A nanobody against bacteriohemerythrin

A phenylalanine on a helical face, with several small alanines nearby and polar residues around the rim, marks this site on bacteriohemerythrin from Oscillospiraceae. The binder is a 120-residue nanobody, numbered sequentially rather than by an antibody scheme. All structures and binding effects here are computed, not measured.

Target sequence: MAFSFTKDLETGNVQIDAEHKQLIAAVNALLEACQQGKGRAQLESAINFLADYTKTHFAHEERLQQSCRYPQYEAHKKWHTDFIAQIQQLRDKFLAQGATLLLVGEVNGKTSLLISHIKSADLALAKYLREHEAK

Starting nanobody: QVQLQESGGGLVQAGGSLRLSCAASGSIRYVMTSGWYRQAPGKQRELLASIPYFGNTDYADSVKDRFTISRDNAKNTVYLQINSLKPEDTAVYYCNSEILLGSGDSENYWGQGTQVTVSS

Co-folded model of the target and the binder:
């Protein structure tokens, strides 16, 4: 089971789109490691990367939002903070339990939430940035 | 301080092979997307290959069948295997890597380059 960076996820911001692709690739690497029964070090490497890079990516989006005084900044930041906490909890479960069917299900669920966020919030941000560049 | 150091260059006869290394040192959380470039005298620097942390590698058409990029994340090192070398491959080879720092910030760094010279 794999997630794809489809055209409807493209924001048009080169750096943000590249970061979204990297996050999706990280999710797929984690799911593949679980599905193929790879060693614990590979599982931990993938979940640690996902957790660390999510923080970096969200900080970048928040800087863009602040730079343009994006009206939905506080709601967006709240969502980011909550999602990061959920990923940290998921990582803790992986470290304690390894890959289980329940944890694989949680990864799929968190990824669906991330994709929904990209489609709604991040595309809206990209549109807002474009509309406030030219006059 | 983050530094990228290329190595593995040298003089080689046409048809030969070399393995170039780009080792990152410093306060590094991850070596992210990395690329290998080359610059021959009087020419512009060109991208040869790129490798993300996860996902597919990408290659310039001119080297696609002869060069292979790979990585060893435990060593924070990216490699370029360069095979079937021709005199026109003579250049200084550079790596560029996006580095996620221990602080959580990310920046792009260039190495100093390694000379590859292919004799006929």
């Amino acid at each position: 089971m794999a997630f794809s960076f489809t055209k409807d996820l493209e924001t048009g911001n080169v750096q943000i789109d590249a970061e979204h692709k990297q996050l999706i690739a990280a999710v797929n690497a984690l799911l593949e490691a679980c599905q193929q029964g790879k060693g614990r070090a590979q599982l931990e490497s993938a979940i640690n990367f996902l957790a660390d890079y999510t923080k970096t990516h969200f900080a970048h989006e928040e800087r863009l939002q602040q730079s343009c005084r994006y009206p939905q900044y506080e709601a967006h930041k709240k969502w980011h903070t909550d999602f990061i906490a959920q990923i940290q909890q998921l990582r803790d479960k992986f470290l304690a339990q390894g890959a289980t069917l329940l944890l694989v299900g949680e990864v799929n669920g968190k990824t669906s939430l991330l994709i929904s966020h990209i489609k709604s919030a991040d595309l809206a941000l990209a549109k807002y940035l474009r509309e406030h560049e030219a006059k | 301080q983050v530094q990228l150091q290329e190595s593995g260059g040298g003089l080689v006869q046409a048809g030969g092979s070399l393995r170039l290394s780009c080792a990152a040192s410093g306060s590094i959380r991850y070596v992210m997307t990395s690329g290998w470039y080359r610059q021959a005298p009087g020419k512009q620097r060109e991208l040869l290959a790129s490798i993300p942390y996860f996902g597919n590698t990408d290659y310039a058409d001119s080297v696609k069948d002869r060069f292979t990029i790979s990585r060893d994340n435990a060593k924070n090192t990216v490699y370029l295997q360069i095979n079937s070398l021709k005199p026109e491959d003579t250049a200084v080879y550079y790596c560029n890597s996006e580095i996620l720092l221990g602080s959580g910030d990310s920046e792009n760094y260039w190495g100093q380059g390694t000379q590859v010279t292919v004799s006929s």

At the start, the binder's Tyr30, Met32, Tyr53 and Phe54 surround the target's Phe49, while Arg29 forms a salt bridge with the target's Asp52. Substitutions are always in the binder, and each variant is compared with the template, the best design so far.

With Met32→Pro, the binder is predicted to hold the target about as firmly, so the template stays. This CDR1 residue packs against the target's Phe49 and Tyr53 in either form. The binder's Thr33, Pro52 and Tyr53 backbone gain contacts with the target's Gln22, while Tyr30 loses its hydrogen bond to Asp52, and these changes may cancel.

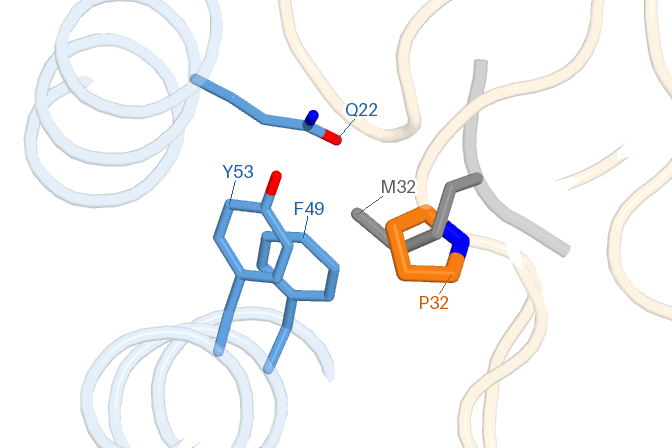
Met32→Pro beside target Gln22, Phe49 and Tyr53, with the old side chain gray, the new one orange and the target's residues blue. In every panel, a dashed line is a polar contact in that particular model; the description keeps to bonds found in a majority of the models.

Phe54→Leu makes predicted binding much weaker, and is dropped. In CDR2, the ring covers the target's Ala25, Ala26, Ala29, Ala46 and Phe49. The leucine variant cannot be placed reliably, perhaps because a smaller, branched side chain covers this patch poorly.

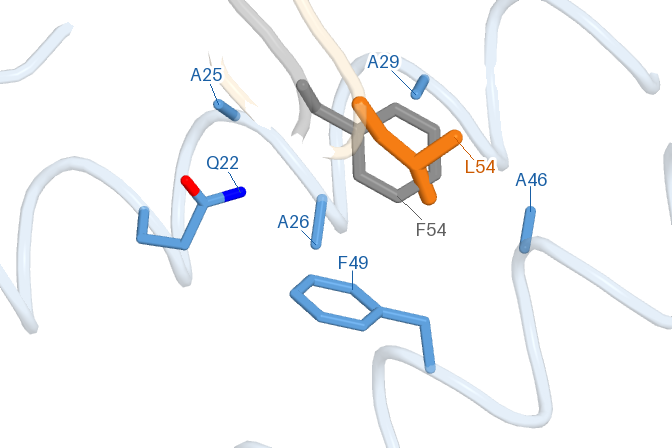
Phe54→Leu with the target's alanine patch and Phe49.

Pro52→Thr + Tyr53→Leu + Leu100→Tyr is expected to impair binding severely, and is set aside. In the template, Pro52 grazes the target's Gln22, the binder's Tyr53 rests on Phe49, and Leu100 in CDR3 meets Thr56. The variant yields no trustworthy complex, and no single substitution can be blamed.

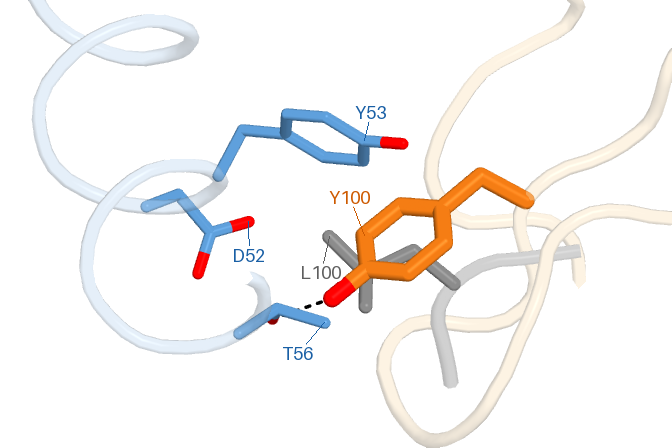
Leu100→Tyr near target Asp52, Tyr53 and Thr56.

The binder bearing Arg29→Ser + Pro52→Trp + Tyr53→Ser falls far below the template in the predictions. Serines can supply neither the salt bridge to the target's Asp52 nor a ring against Phe49, and tryptophan adds bulk near Gln22. Any of these could contribute, but the binding position is too uncertain to tell.

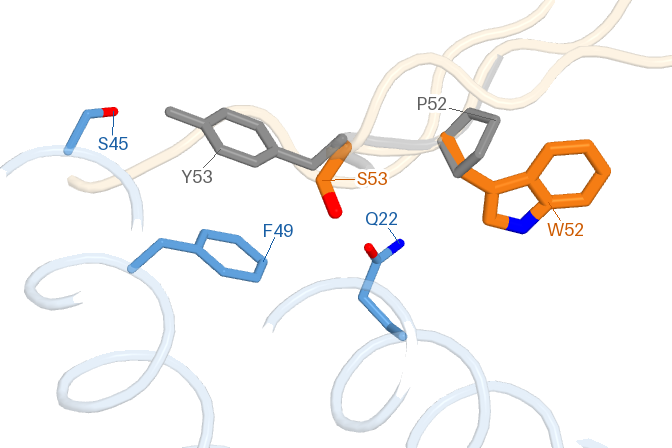
Tyr53→Ser + Pro52→Trp, laid onto the template's pose, near target Gln22, Ser45 and Phe49.

With Tyr30→Phe, the modelled hold is weaker, and tyrosine stays. This CDR1 residue packs on the target's Phe49 and Asp52, and hydrogen-bonds to Asp52 and to the backbone of Asn48 and Phe49. The variant's placement is unresolved, but only a hydroxyl has been removed, which suggests that its hydrogen bonding matters.

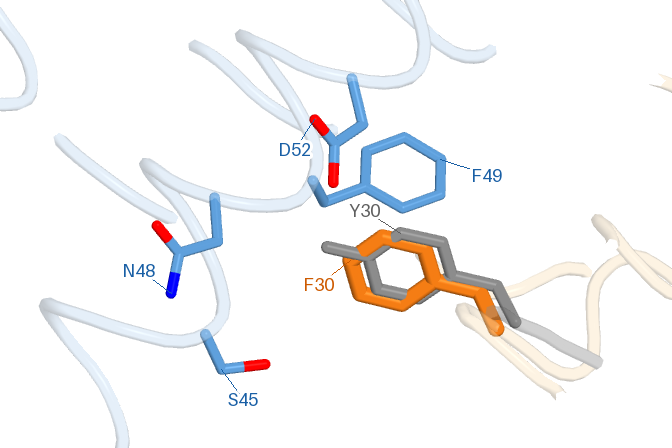
Tyr30→Phe beside target Asn48, Phe49 and Asp52.

With Phe54→Tyr in place, the binder is predicted to bind the target better, and becomes the template. The ring still covers the target's alanines and Phe49, and a backbone hydrogen bond to Gln22 appears. That link may help, although it does not establish a role for the added hydroxyl.

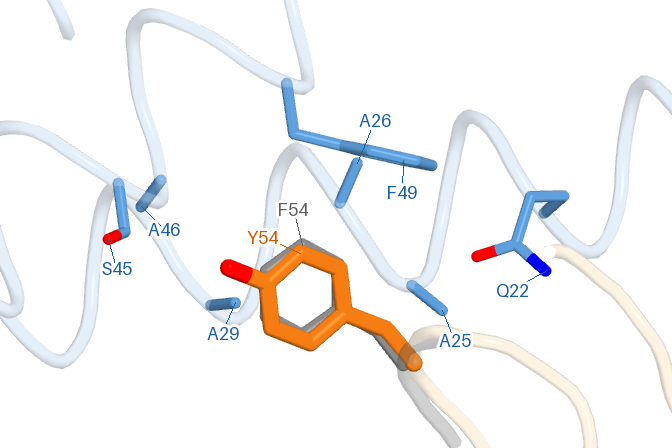
Phe54→Tyr among target Gln22, the alanine patch and Phe49.

Leu100→Met is predicted to improve binding, and is carried forward with Tyr54. Leucine packs only against the target's Thr56, whereas methionine also reaches its Asp52 and Tyr53. The longer, flexible chain seems to follow the helix surface better. The binder's Arg29 also gains packing against Asp52.

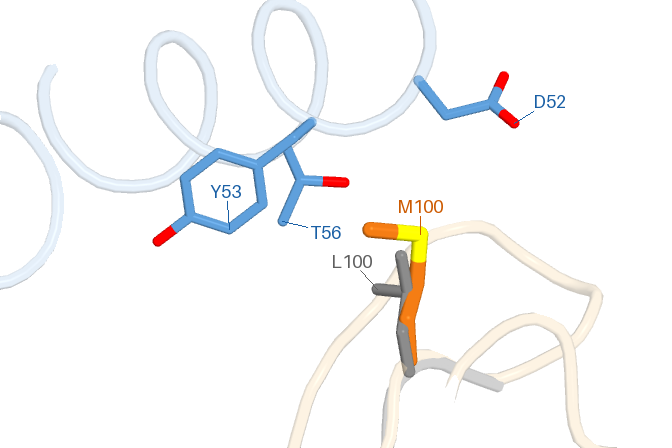
Leu100→Met against target Asp52, Tyr53 and Thr56.

The binder bearing Tyr54→Phe is computed to underperform the template by a wide margin, so tyrosine remains. Both rings pack on the same target alanines and Phe49, and the contacts do not explain the drop.

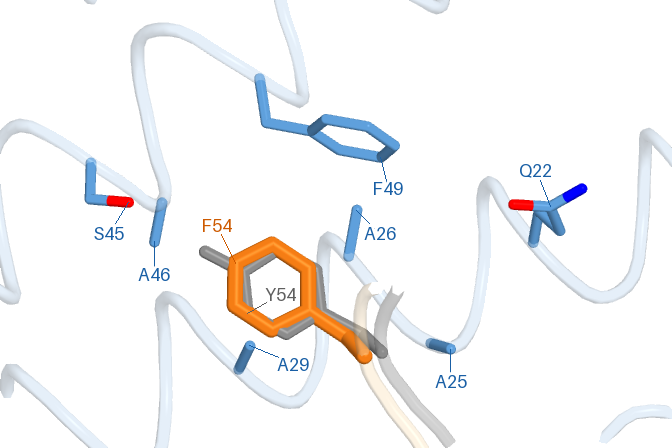
Tyr54→Phe over the target's alanine patch and Phe49.

With Tyr53→Asn + Met100→Asn + Gly104→Asn, the expected hold is far weaker, and the variant is discarded. Small amides replace the ring on the target's Phe49, the methionine along its helix, and the CDR3 glycine whose backbone hydrogen-bonds to Thr56. No dependable complex emerges. Lost nonpolar packing is a reasonable guess, though the effects cannot be separated.

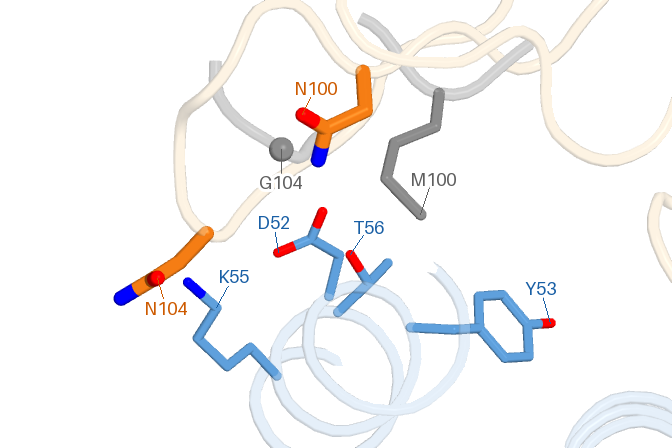
Gly104→Asn + Met100→Asn near target Asp52, Tyr53, Lys55 and Thr56.

Gly104→Ser weakens modelled binding, and glycine is kept. Serine retains the backbone hydrogen bond to the target's Thr56 and adds packing on Lys55, but Met100 loses Thr56 and Arg29 loses its packing on Asp52. Even a small side chain here may shift the loop.

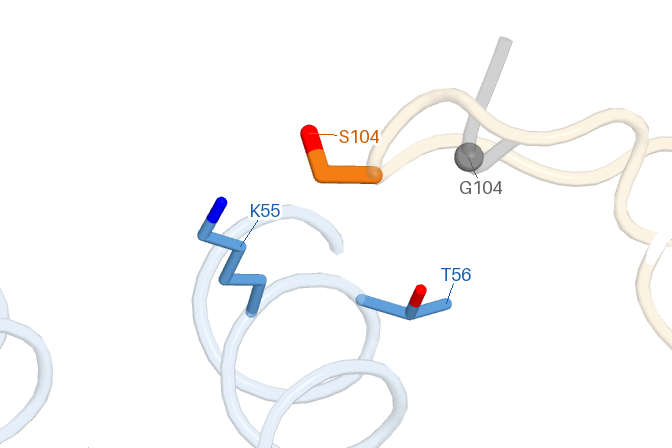
Gly104→Ser beside target Lys55 and Thr56.

Tyr30→Glu + Tyr54→Thr + Gly55→Ile is predicted to impair binding greatly, and the template stands. Two rings leave the target's Phe49, an acid is introduced where Tyr30 meets Asp52, and a branched side chain replaces a glycine that brushes Ala25. Repulsion, lost packing and crowding are all possible, but the model offers no credible arrangement to check.

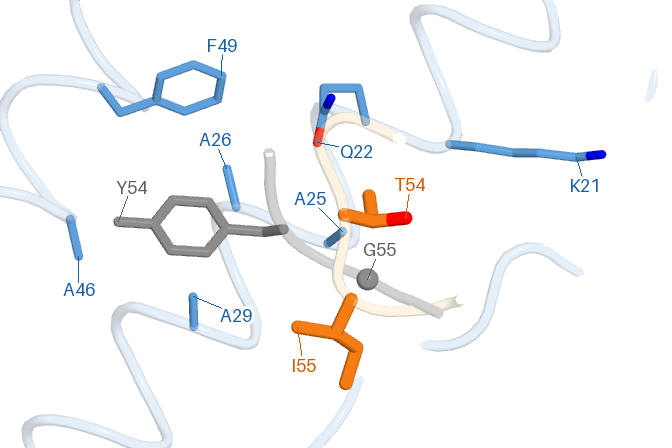
Tyr54→Thr + Gly55→Ile, laid onto the template's pose, near target Gln22, the alanine patch and Phe49.

The binder bearing Met32→Pro + Tyr54→Phe + Gly104→Ser is predicted to perform like the template, which stays. Pro32 keeps the packing on the target's Phe49 and Tyr53 and adds a backbone hydrogen bond to Gln22, which the binder's Thr33 and Pro52 also engage. Glu98 gains a hydrogen bond to the target's Tyr53, and Phe54 still covers the alanines. However, Ser104 lacks the bond to Thr56, Tyr30 loses its bond to the Phe49 backbone, and Arg29 loses packing on Asp52. Since the other two substitutions each hurt alone, Pro32 may be compensating.

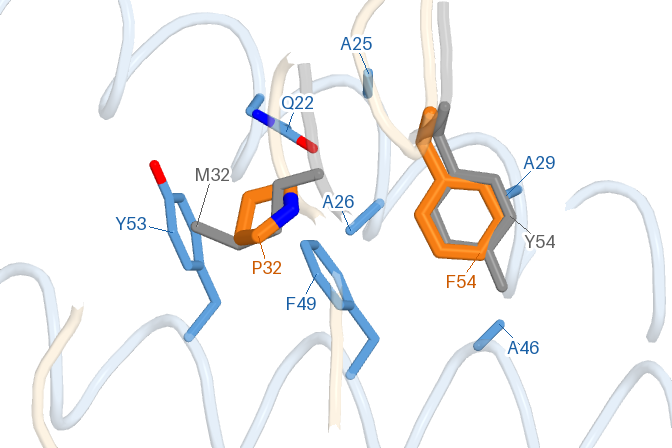
Tyr54→Phe + Met32→Pro with target Gln22, the alanine patch, Phe49 and Tyr53.

With Met32→Phe + Pro52→Met + Ser106→Asp, the computed hold is much weaker, and none is retained. Phe32 still packs on the target's Phe49 and Tyr53, Met52 reaches Lys21 and Gln22, and Thr33 bonds to Gln22. In CDR3, position 106 trades a hydrogen bond to the target's His60 for packing on Thr56, Met100 leaves Tyr53, and Gly104 loses its bond to Thr56. Arg29 also loses packing on Asp52. The gains around Gln22 apparently cannot offset these losses.

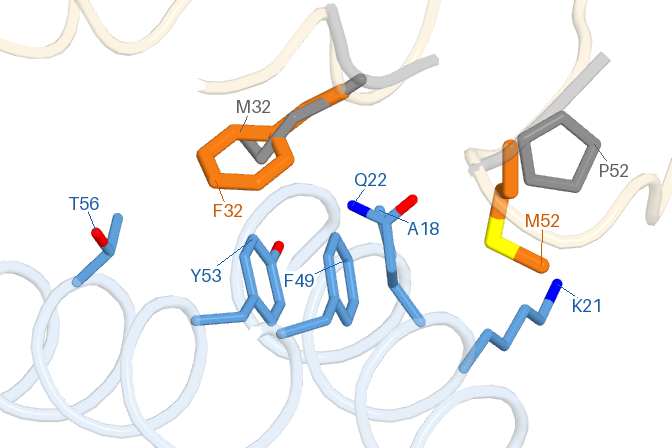
Met32→Phe + Pro52→Met near target Lys21, Gln22, Phe49 and Tyr53.

Met32→Pro + Pro52→Leu + Tyr54→Phe is expected to strengthen binding, and joins Met100 in the new template. Pro32 packs on the target's Gln22, Phe49 and Tyr53, with a backbone hydrogen bond to Gln22. Leu52 packs on that glutamine, which Pro52 only grazes, and Thr33 bonds to it, while Glu98 packs on and bonds to the target's Tyr53. These gains seem to outweigh Phe54 leaving Ala25, Arg29 losing packing on Asp52, and Tyr30 losing its bond to the Phe49 backbone. The earlier variant with Pro32 and Phe54 differs at both 52 and 104, so Leu52 cannot take sole credit.

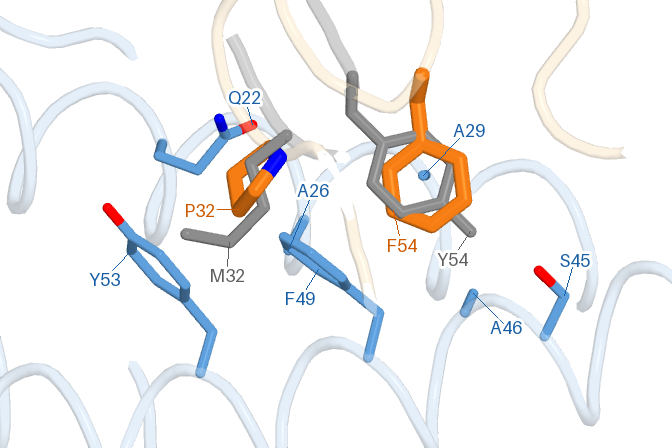
Tyr54→Phe + Met32→Pro among target Gln22, the alanine patch, Phe49 and Tyr53.

Phe54→Met is computed to impair binding badly, and phenylalanine stays. Methionine keeps the target's Ala29, Ala46 and Phe49 but loses Ala26. As with leucine, a nonpolar chain appears to be a poor replacement for a broad ring.

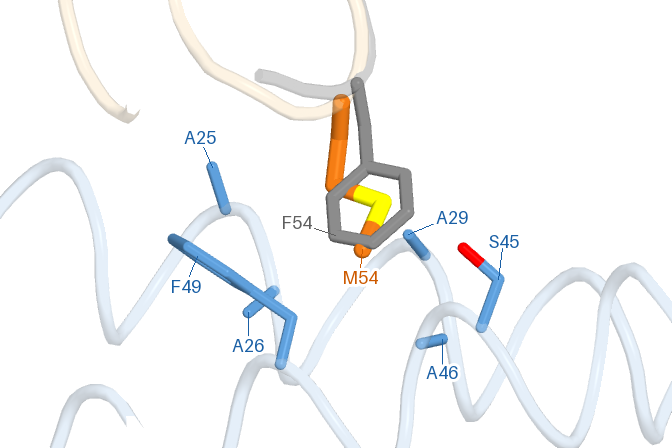
Phe54→Met over target Ala26, Ala29, Ala46 and Phe49.

The best design overall carries Met32→Pro + Pro52→Leu + Leu100→Met. It is predicted to bind far better than the starting nanobody, with a confidently modelled interface.

Final nanobody: QVQLQESGGGLVQAGGSLRLSCAASGSIRYVPTSGWYRQAPGKQRELLASILYFGNTDYADSVKDRFTISRDNAKNTVYLQINSLKPEDTAVYYCNSEIMLGSGDSENYWGQGTQVTVSS

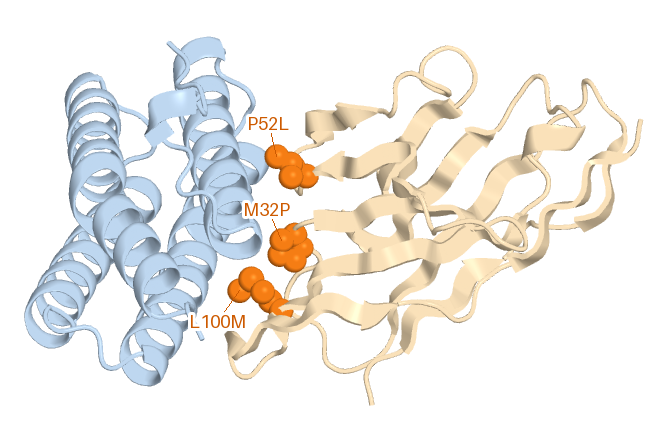
The final complex, with the target pale blue, the binder pale orange and side chains that differ from the start as orange spheres.

The predictions favor a binder that encloses the target's Phe49 with rings at positions 30, 53 and 54, although 53 is only ever changed alongside other positions. Position 54 suits an aromatic over the alanines: tyrosine is preferred with Met32, while phenylalanine works with Pro32 and Leu52. That pair, with Thr33, engages the target's Gln22. The target's Asp52 is served by Arg29's positive charge and Tyr30's hydroxyl, and the helix from there to Thr56 by a flexible methionine at 100 and glycine at 104. The predictions argue against leucine or methionine at 54, removing the hydroxyl at 30, adding serine at 104 on its own, and replacing several packing residues with polar ones at once.